Side-chain replacements in a minibinder against ribose-5-phosphate isomerase

The target is ribose-5-phosphate isomerase from a Bacillota bacterium: MKIAIATDHNGVNEKKTLIESLKEYEFLDKSTDNTPIDDYPDFAFRVAKSVINKEADFGVLMCGTGIGMSIAANKVKGIRCAHCSNLEQSHLAREHNDANIIALSYKQDINELIDMIKEFINTPHSEDERHHRRVNKIINIENGTYNEL

The starting binder has 89 residues: MEEALREILELLRTPEGEEKLRQALRDFARERGKDWLAKYFEPGQSSLERVVRRVRPGPISPEELEEIRRFARFFGISPEEVLEFMRSQ

A model of the two together, with the target as the first chain:
């Protein structure tokens, strides 16, 4: 299992701790070059491309709130990035929405972040037709083929 | 709410109370259709272990109560509902 990961310059220590705590996964670090003036969308793009190109199975993005990373990653075709702050959101991001990137706040407790990442990665997409239908509508919106019916 | 947090804290002060609470949390999760959540209440799971490690003998501190409140919020669990569930078993 390969996981692309990145943070803005404020989350470097938290990223390192997550990588060291989750040794069952192979992390592909996409933010080894942080500077005090870096721009978080650059890192969101790198992680998104890694996932789209099948280099990584999933992505993890962190910033102060996780919001900006989610917004930026979702502009990349094929990405469904979920901004999550609790365990149930991490579960449902996968189960209901087939998200392929989770966006987190590095300000959240590290043990909570560990649990959220594990739950996200280990939760399969639901086999329920209604969730597949809704994900397909998201894809159609992205592709310009959306029909509300 | 604070009374429920204190009661949960008292359960965590002994191995017997801790196991009773963990079992109740697993059963409560399963009864609500969240079988996937129950595994987080097994011994050795990371988020609950933070709370367990901070439990100390002596007077209950505001810090200990806040750890239980954060735990409840993270897992989406009402301390009062869990205690009522335990009493109904």
């Amino acid at each position: 299992m390969k996981i692309a990961i990145a943070t803005d310059h404020n989350g470097v220590n938290e990223k390192k701790t997550l990588i060291e705590s989750l040794k069952e996964y192979e992390f592909l670090d996409k933010s080894t070059d942080n500077t005090p003036i870096d721009d978080y969308p650059d890192f969101a793009f790198r992680v998104a491309k890694s996932v789209i190109n099948k280099e990584a199975d999933f992505g993890v993005l962190m910033c102060g709130t996780g919001i900006g990373m989610s917004i930026a990653a979702n502009k990349v075709k094929g990405i469904r990035c979920a901004h999550c702050s609790n365990l149930e959101q991490s579960h449902l991001a996968r189960e209901h929405n087939d998200a392929n990137i989770i966006a987190l706040s590095y300000k959240q407790d590290i043990n909570e972040l560990i649990d959220m990442i594990k739950e996200f990665i280990n939760t399969p997409h639901s086999e329920d037709e209604r969730h597949h239908r809704r994900v397909n509508k998201i894809i159609n919106i992205e592709n310009g083929t959306y029909n509300e019916l | 709410m604070e009374e429920a947090l204190r009661e949960i804290l008292e359960l965590l002060r002994t191995p017997e109370g801790e196991e009773k609470l963990r079992q109740a949390l697993r059963d409560f999760a399963r009864e609500r259709g969240k079988d996937w959540l129950a595994k987080y209440f097994e011994p050795g799971q990371s988020s609950l272990e933070r709370v367990v490690r901070r439990v100390r003998p002596g007077p209950i501190s505001p810090e200990e109560l806040e750890e239980i409140r954060r735990f409840a919020r993270f897992f989406g669990i009402s301390p009062e509902e869990v205690l009522e569930f335990m009493r109904s078993q």

The site joins two stretches of the target, one bearing S85, N86, L87, E88 and H91, the other D109, N111, E112, D115, M116 and E119. It is largely polar and acidic, with L87 and M116 supplying hydrophobic surface. All structures and outcomes here are model predictions, and experiments might show something different.

Each design is made from, and compared with, the best one so far, called the incumbent. Replaced residues always belong to the binder.

Design 1. F71L changes a residue in helix 5 that has no lasting contact with the target. After this replacement, the predicted affinity is higher, and the design becomes the incumbent. L71 only grazes target E112, while binder R50 shifts its packing from target D109 to N111. The smaller side chain may let its neighbours settle differently, but the contacts do not clearly explain the gain.

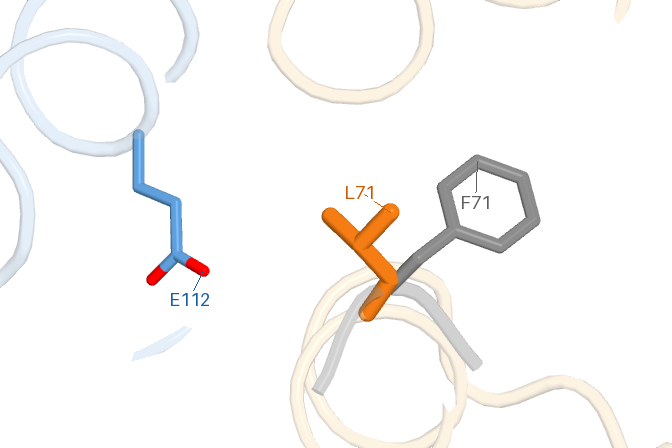
F71L beside target E112, with the old side chain in gray, the new one in orange and the target in blue. Each close-up shows one of several predicted models, with close polar atoms joined by dashes; some don't hold up in repeat predictions, and the text doesn't count them.

Design 2. Y40V and S47H come together. Y40, in helix 3, lies against target L87, D115 and E119 and hydrogen-bonds to E119; S47, in helix 4, hydrogen-bonds to target D115 and the backbone of E112. Think of the pair as a large downgrade to predicted binding; the incumbent stands. H47 keeps the bonds to D115, but V40 reaches only L87, and the salt bridges from binder K39 to target E119 and binder R50 to target D109 disappear. Losing the tyrosine's reach is a plausible cause, though the histidine may contribute.

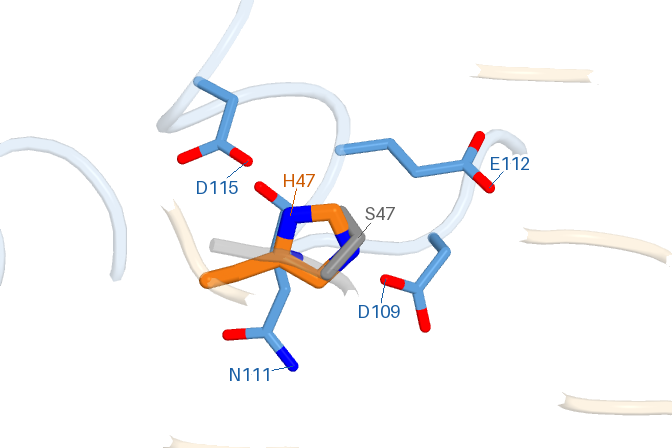
S47H with target D109, N111, E112 and D115.

Design 3. Y40R puts a positive charge in place of the same tyrosine, which spans target L87, D115 and E119. Placed in the incumbent, it shifts modelled binding very unfavorably and is dropped. R40 still meets L87 and forms a salt bridge with E119, but it loses D115, and binder K39 loses its own bridge to E119. The arginine seems merely to take over a neighbour's partner while giving up the ring's broad surface.

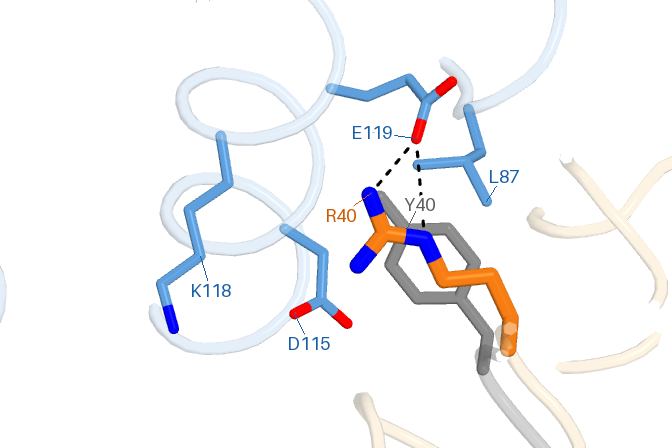
Y40R with target L87, D115, K118 and E119.

Design 4. R50H and R73F replace two arginines. R50, in helix 4, forms a salt bridge with target D109 and leans on N111; R73, in helix 5, only brushes target N86. After these replacements, the computed affinity is higher, and both are carried forward. H50 gives up the bridge but hydrogen-bonds to N111, while F73 rests against N86 and bonds to it through its backbone. Compact rings may suit these asparagines better than long, flexible chains, although neither replacement can be credited alone.

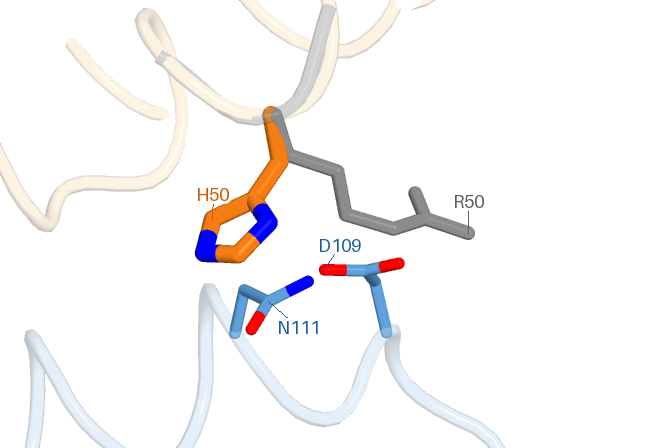
R50H with target D109 and N111.

Design 5. R70E and F74G both fall in helix 5. R70 forms a salt bridge with target E112, and F74 nestles among target N86, L87, E112, D115 and M116, its backbone hydrogen-bonded to that of L87. Think of this as a severe downgrade to expected binding, and neither replacement is kept. The binder can no longer be placed reliably on the target. Glutamate probably repels the acidic surface, while glycine would leave a cavity and loosen the helix; either could be responsible.

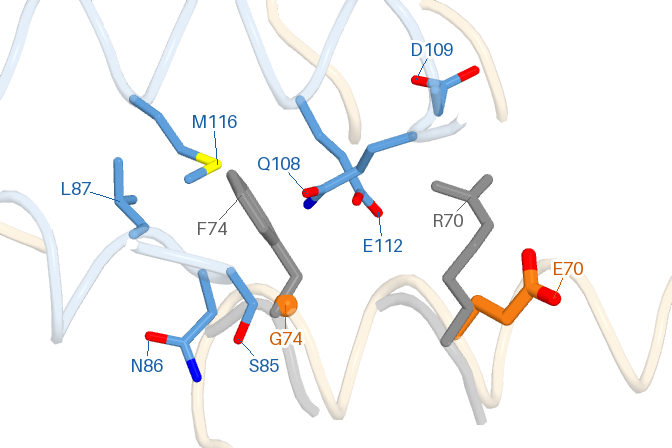
F74G and R70E with target residues including N86, L87, D109, E112 and M116.

Design 6. W36F accompanies F74N. W36, in helix 3, covers target L87, E88, H91 and E119 and hydrogen-bonds to H91, while F74 fills the space by target L87 and M116. In the incumbent, the pair moves predicted binding sharply for the worse and is set aside. F36 keeps the same neighbours without the hydrogen bond. N74 bonds to the backbone of L87 and still touches E112, but leaves N86, D115 and M116. Both side chains are smaller, so reduced burial is a likely cost.

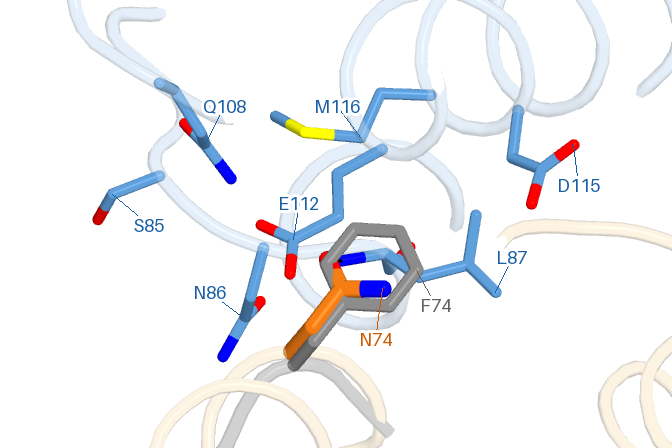
F74N with target residues including N86, L87, E112, D115 and M116.

Design 7. R13K alters a helix 1 residue with no consistent target contact, and H50R returns arginine to the position that hydrogen-bonds to target N111. After the two replacements, the predicted affinity is far lower, so the incumbent stays. No dependable bound arrangement emerges. Losing the histidine's bond is the more obvious suspect, but earlier designs accommodate R50, and R13K might affect the fold. The contacts do not explain a drop this large.

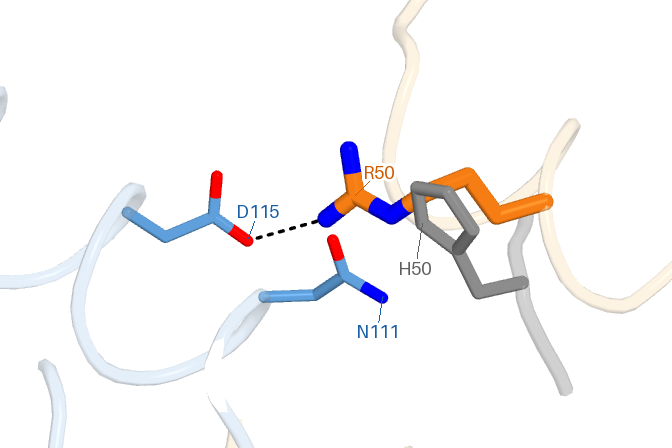
H50R with target N111 and D115.

Design 8. F73V and F74Y change adjacent rings, the first lying on target N86 and the second reaching across to D115 and M116. Think of them as a major downgrade to modelled binding; both are discarded. V73 scarcely meets N86 and loses its backbone bond there. Y74 gains a hydrogen bond to the backbone of target E112 but loses contact with D115, and binder S47 loses its backbone bond to D115. Valine may cover too little, or the added hydroxyl may crowd the site.

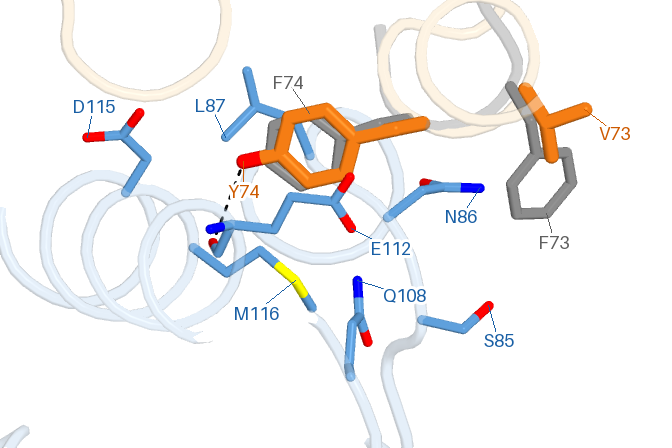
F74Y and F73V with target residues including S85, N86, L87, E112 and D115.

Design 9. L37R and K39F alter helix 3, where L37 lightly touches target L87 and K39 forms a salt bridge with target E119. Introduced into the incumbent, they shift computed binding very unfavorably and are not retained. The model finds no convincing placement for this binder. Plausibly, a charge beside hydrophobic L87 is costly, as is removing the partner of E119, but the effects cannot be separated.

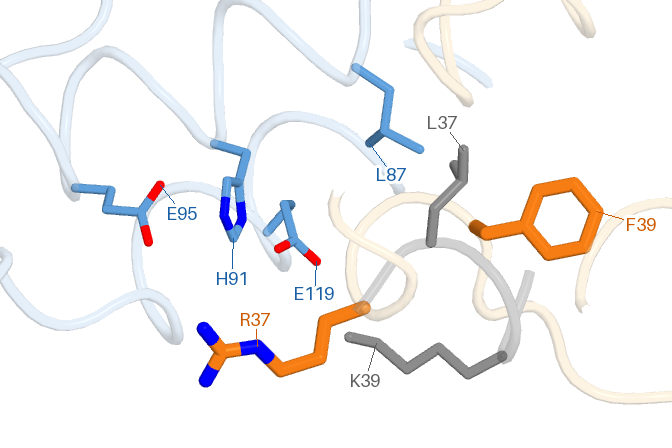
L37R and K39F, laid onto the earlier design's pose, with target L87, H91, E95 and E119.

Design 10. S46H enlarges a loop residue that just reaches target D115. After this replacement, the expected affinity is about the same, and the incumbent keeps S46. H46 lies against D115 and hydrogen-bonds to it. A new bond need not bring a net gain: here it may only repay the cost of displacing water and ordering a loop side chain.

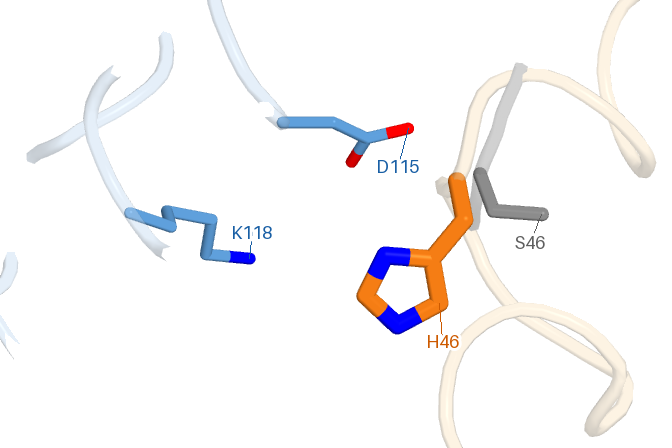
S46H with target D115 and K118.

Design 11. S47A is paired with F74H. S47 hydrogen-bonds to target D115 and the backbones of N111 and E112; F74 contacts target N86, L87, E112, D115 and M116. Think of the pair as an upgrade to predicted binding, giving a new incumbent. A47 sits against N111 and E112 and keeps its backbone bond to D115. H74 preserves most of the old ring's contacts and adds a hydrogen bond to D115, while binder F73 now also meets target S85. Histidine may take over the serine hydroxyl's role at D115 while still filling the space, so the replacements could be cooperating.

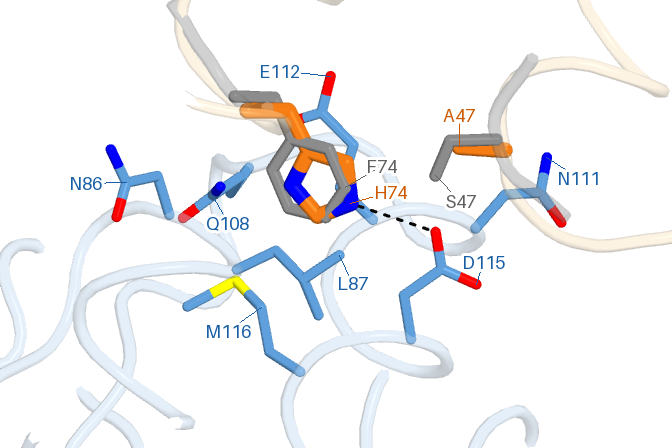
F74H and S47A with target residues including L87, N111, E112, D115 and M116.

Design 12. W36F is now combined with F73R. W36 spreads over target L87, E88, H91 and E119, and F73 over target S85 and N86. Placed in the incumbent, these replacements greatly weaken modelled binding and are left behind. The bound position is too uncertain to read contacts from. Both reduce aromatic surface around the target's S85 to H91 stretch, a possible explanation, though neither is tested alone.

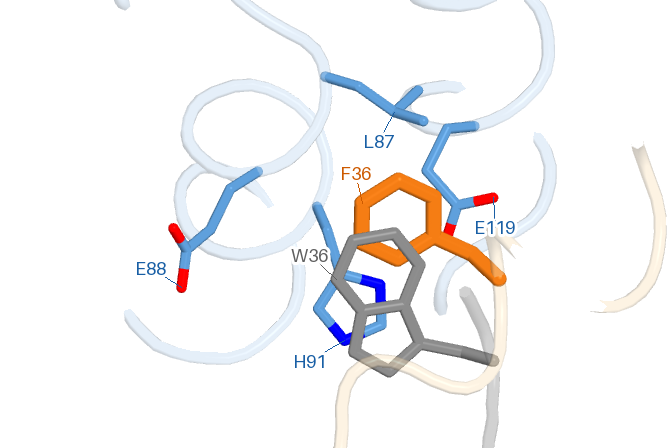
W36F, laid onto the earlier design's pose, with target L87, E88, H91 and E119.

Design 13. S46D and H50Y replace the loop serine that skims target D115 and the histidine bonded to target N111. After this pair, the computed affinity is much lower, and the incumbent is unchanged. Y50 touches N111 without the hydrogen bond, D46 stays at the fringe of D115, and binder H74 loses its packing against D115. The missing bond and an acid placed near another acid may both matter.

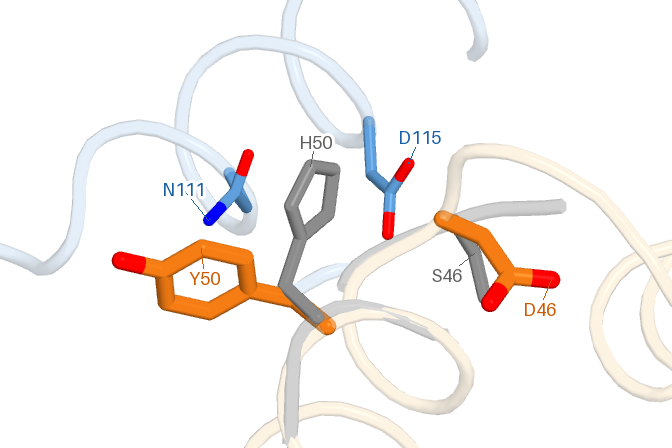
H50Y and S46D with target N111 and D115.

Design 14. H74R replaces the ring that fits among target L87, E112, D115 and M116 and hydrogen-bonds to D115. Think of it as a steep downgrade to predicted binding; H74 stays. The resulting complex has no trustworthy geometry. Although a positive charge looks attractive beside E112 and D115, arginine is probably too long and flexible for this partly hydrophobic space.

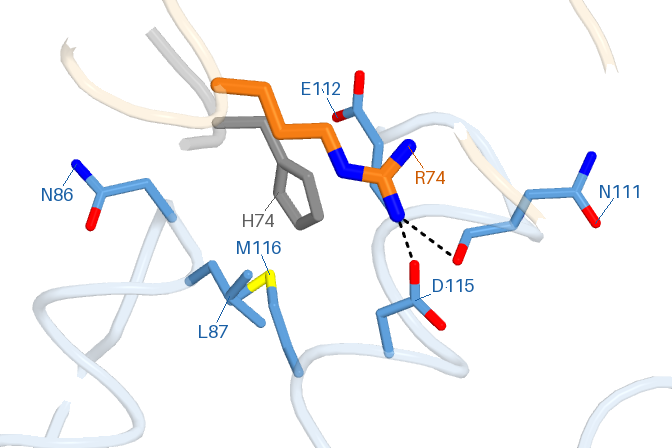
H74R with target N86, L87, N111, E112, D115 and M116.

Design 15. S46D is made alone, at the serine in glancing contact with target D115. Placed in the incumbent, it shifts expected binding unfavorably and is not adopted. D46 brings its negative charge close to D115, and binder A47 loses its backbone bond to that residue. Repulsion would explain why histidine is tolerated here while aspartate is not. The loss is smaller than in design 13, suggesting that H50Y adds its own penalty there.

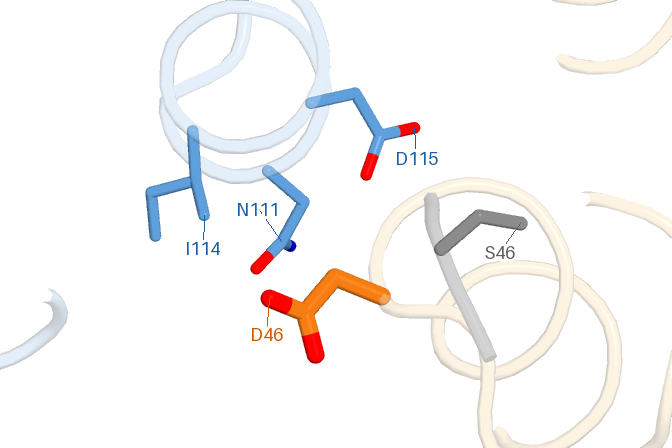
S46D with target N111, I114 and D115.

Design 16. W36D substitutes a small acid for the broad ring covering target L87, E88, H91 and E119. After this replacement, the predicted affinity is far lower, and W36 is retained. The model cannot settle on a bound position. Aspartate probably both uncovers L87 and repels E88 and E119.

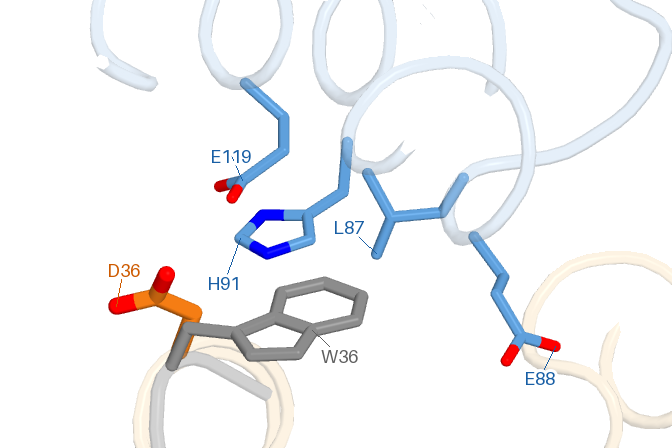
W36D, laid onto the earlier design's pose, with target L87, E88, H91 and E119.

The best overall is design 11, which carries S47A, R50H, F71L, R73F and F74H and is predicted to bind far better than the start, with a confidently modelled interface. Its sequence is: MEEALREILELLRTPEGEEKLRQALRDFARERGKDWLAKYFEPGQSALEHVVRRVRPGPISPEELEEIRRLAFHFGISPEEVLEFMRSQ

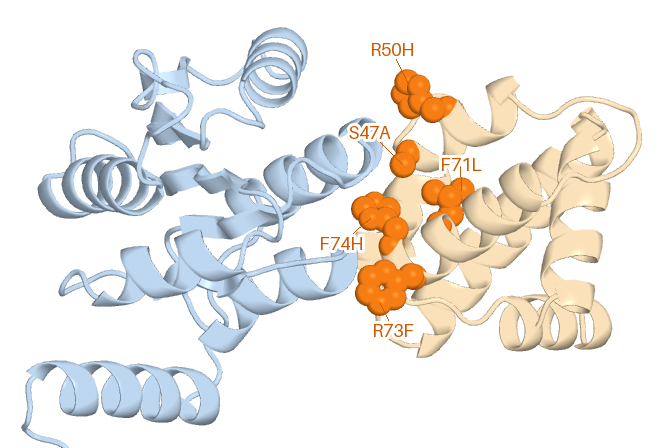
The whole final complex, with the target in pale blue, the binder in pale orange and side chains that differ from the start as orange spheres.

The predictions favor a binder that lays rings over and around target L87. Binder W36 and Y40 span the surface from there to E119, with F75 also touching L87 and F73 covering target S85 and N86. Binder position 74 calls for a compact ring: phenylalanine serves, and histidine, bonded to target D115, does better when paired with A47. Histidine at binder position 50 suits target N111, and leucine is preferred to phenylalanine at 71 despite little direct contact.

Around these rings, binder K34, K39 and R70 pair with the target's acids, meeting E88, E119, and D109 with E112, respectively. That acidity is no reason to add positive charge everywhere, since arginine at 40 or 74 sharply lowers predicted binding. The predictions also argue against acids at binder positions 36 and 46, and against giving up the packing of an interface ring for a new polar contact.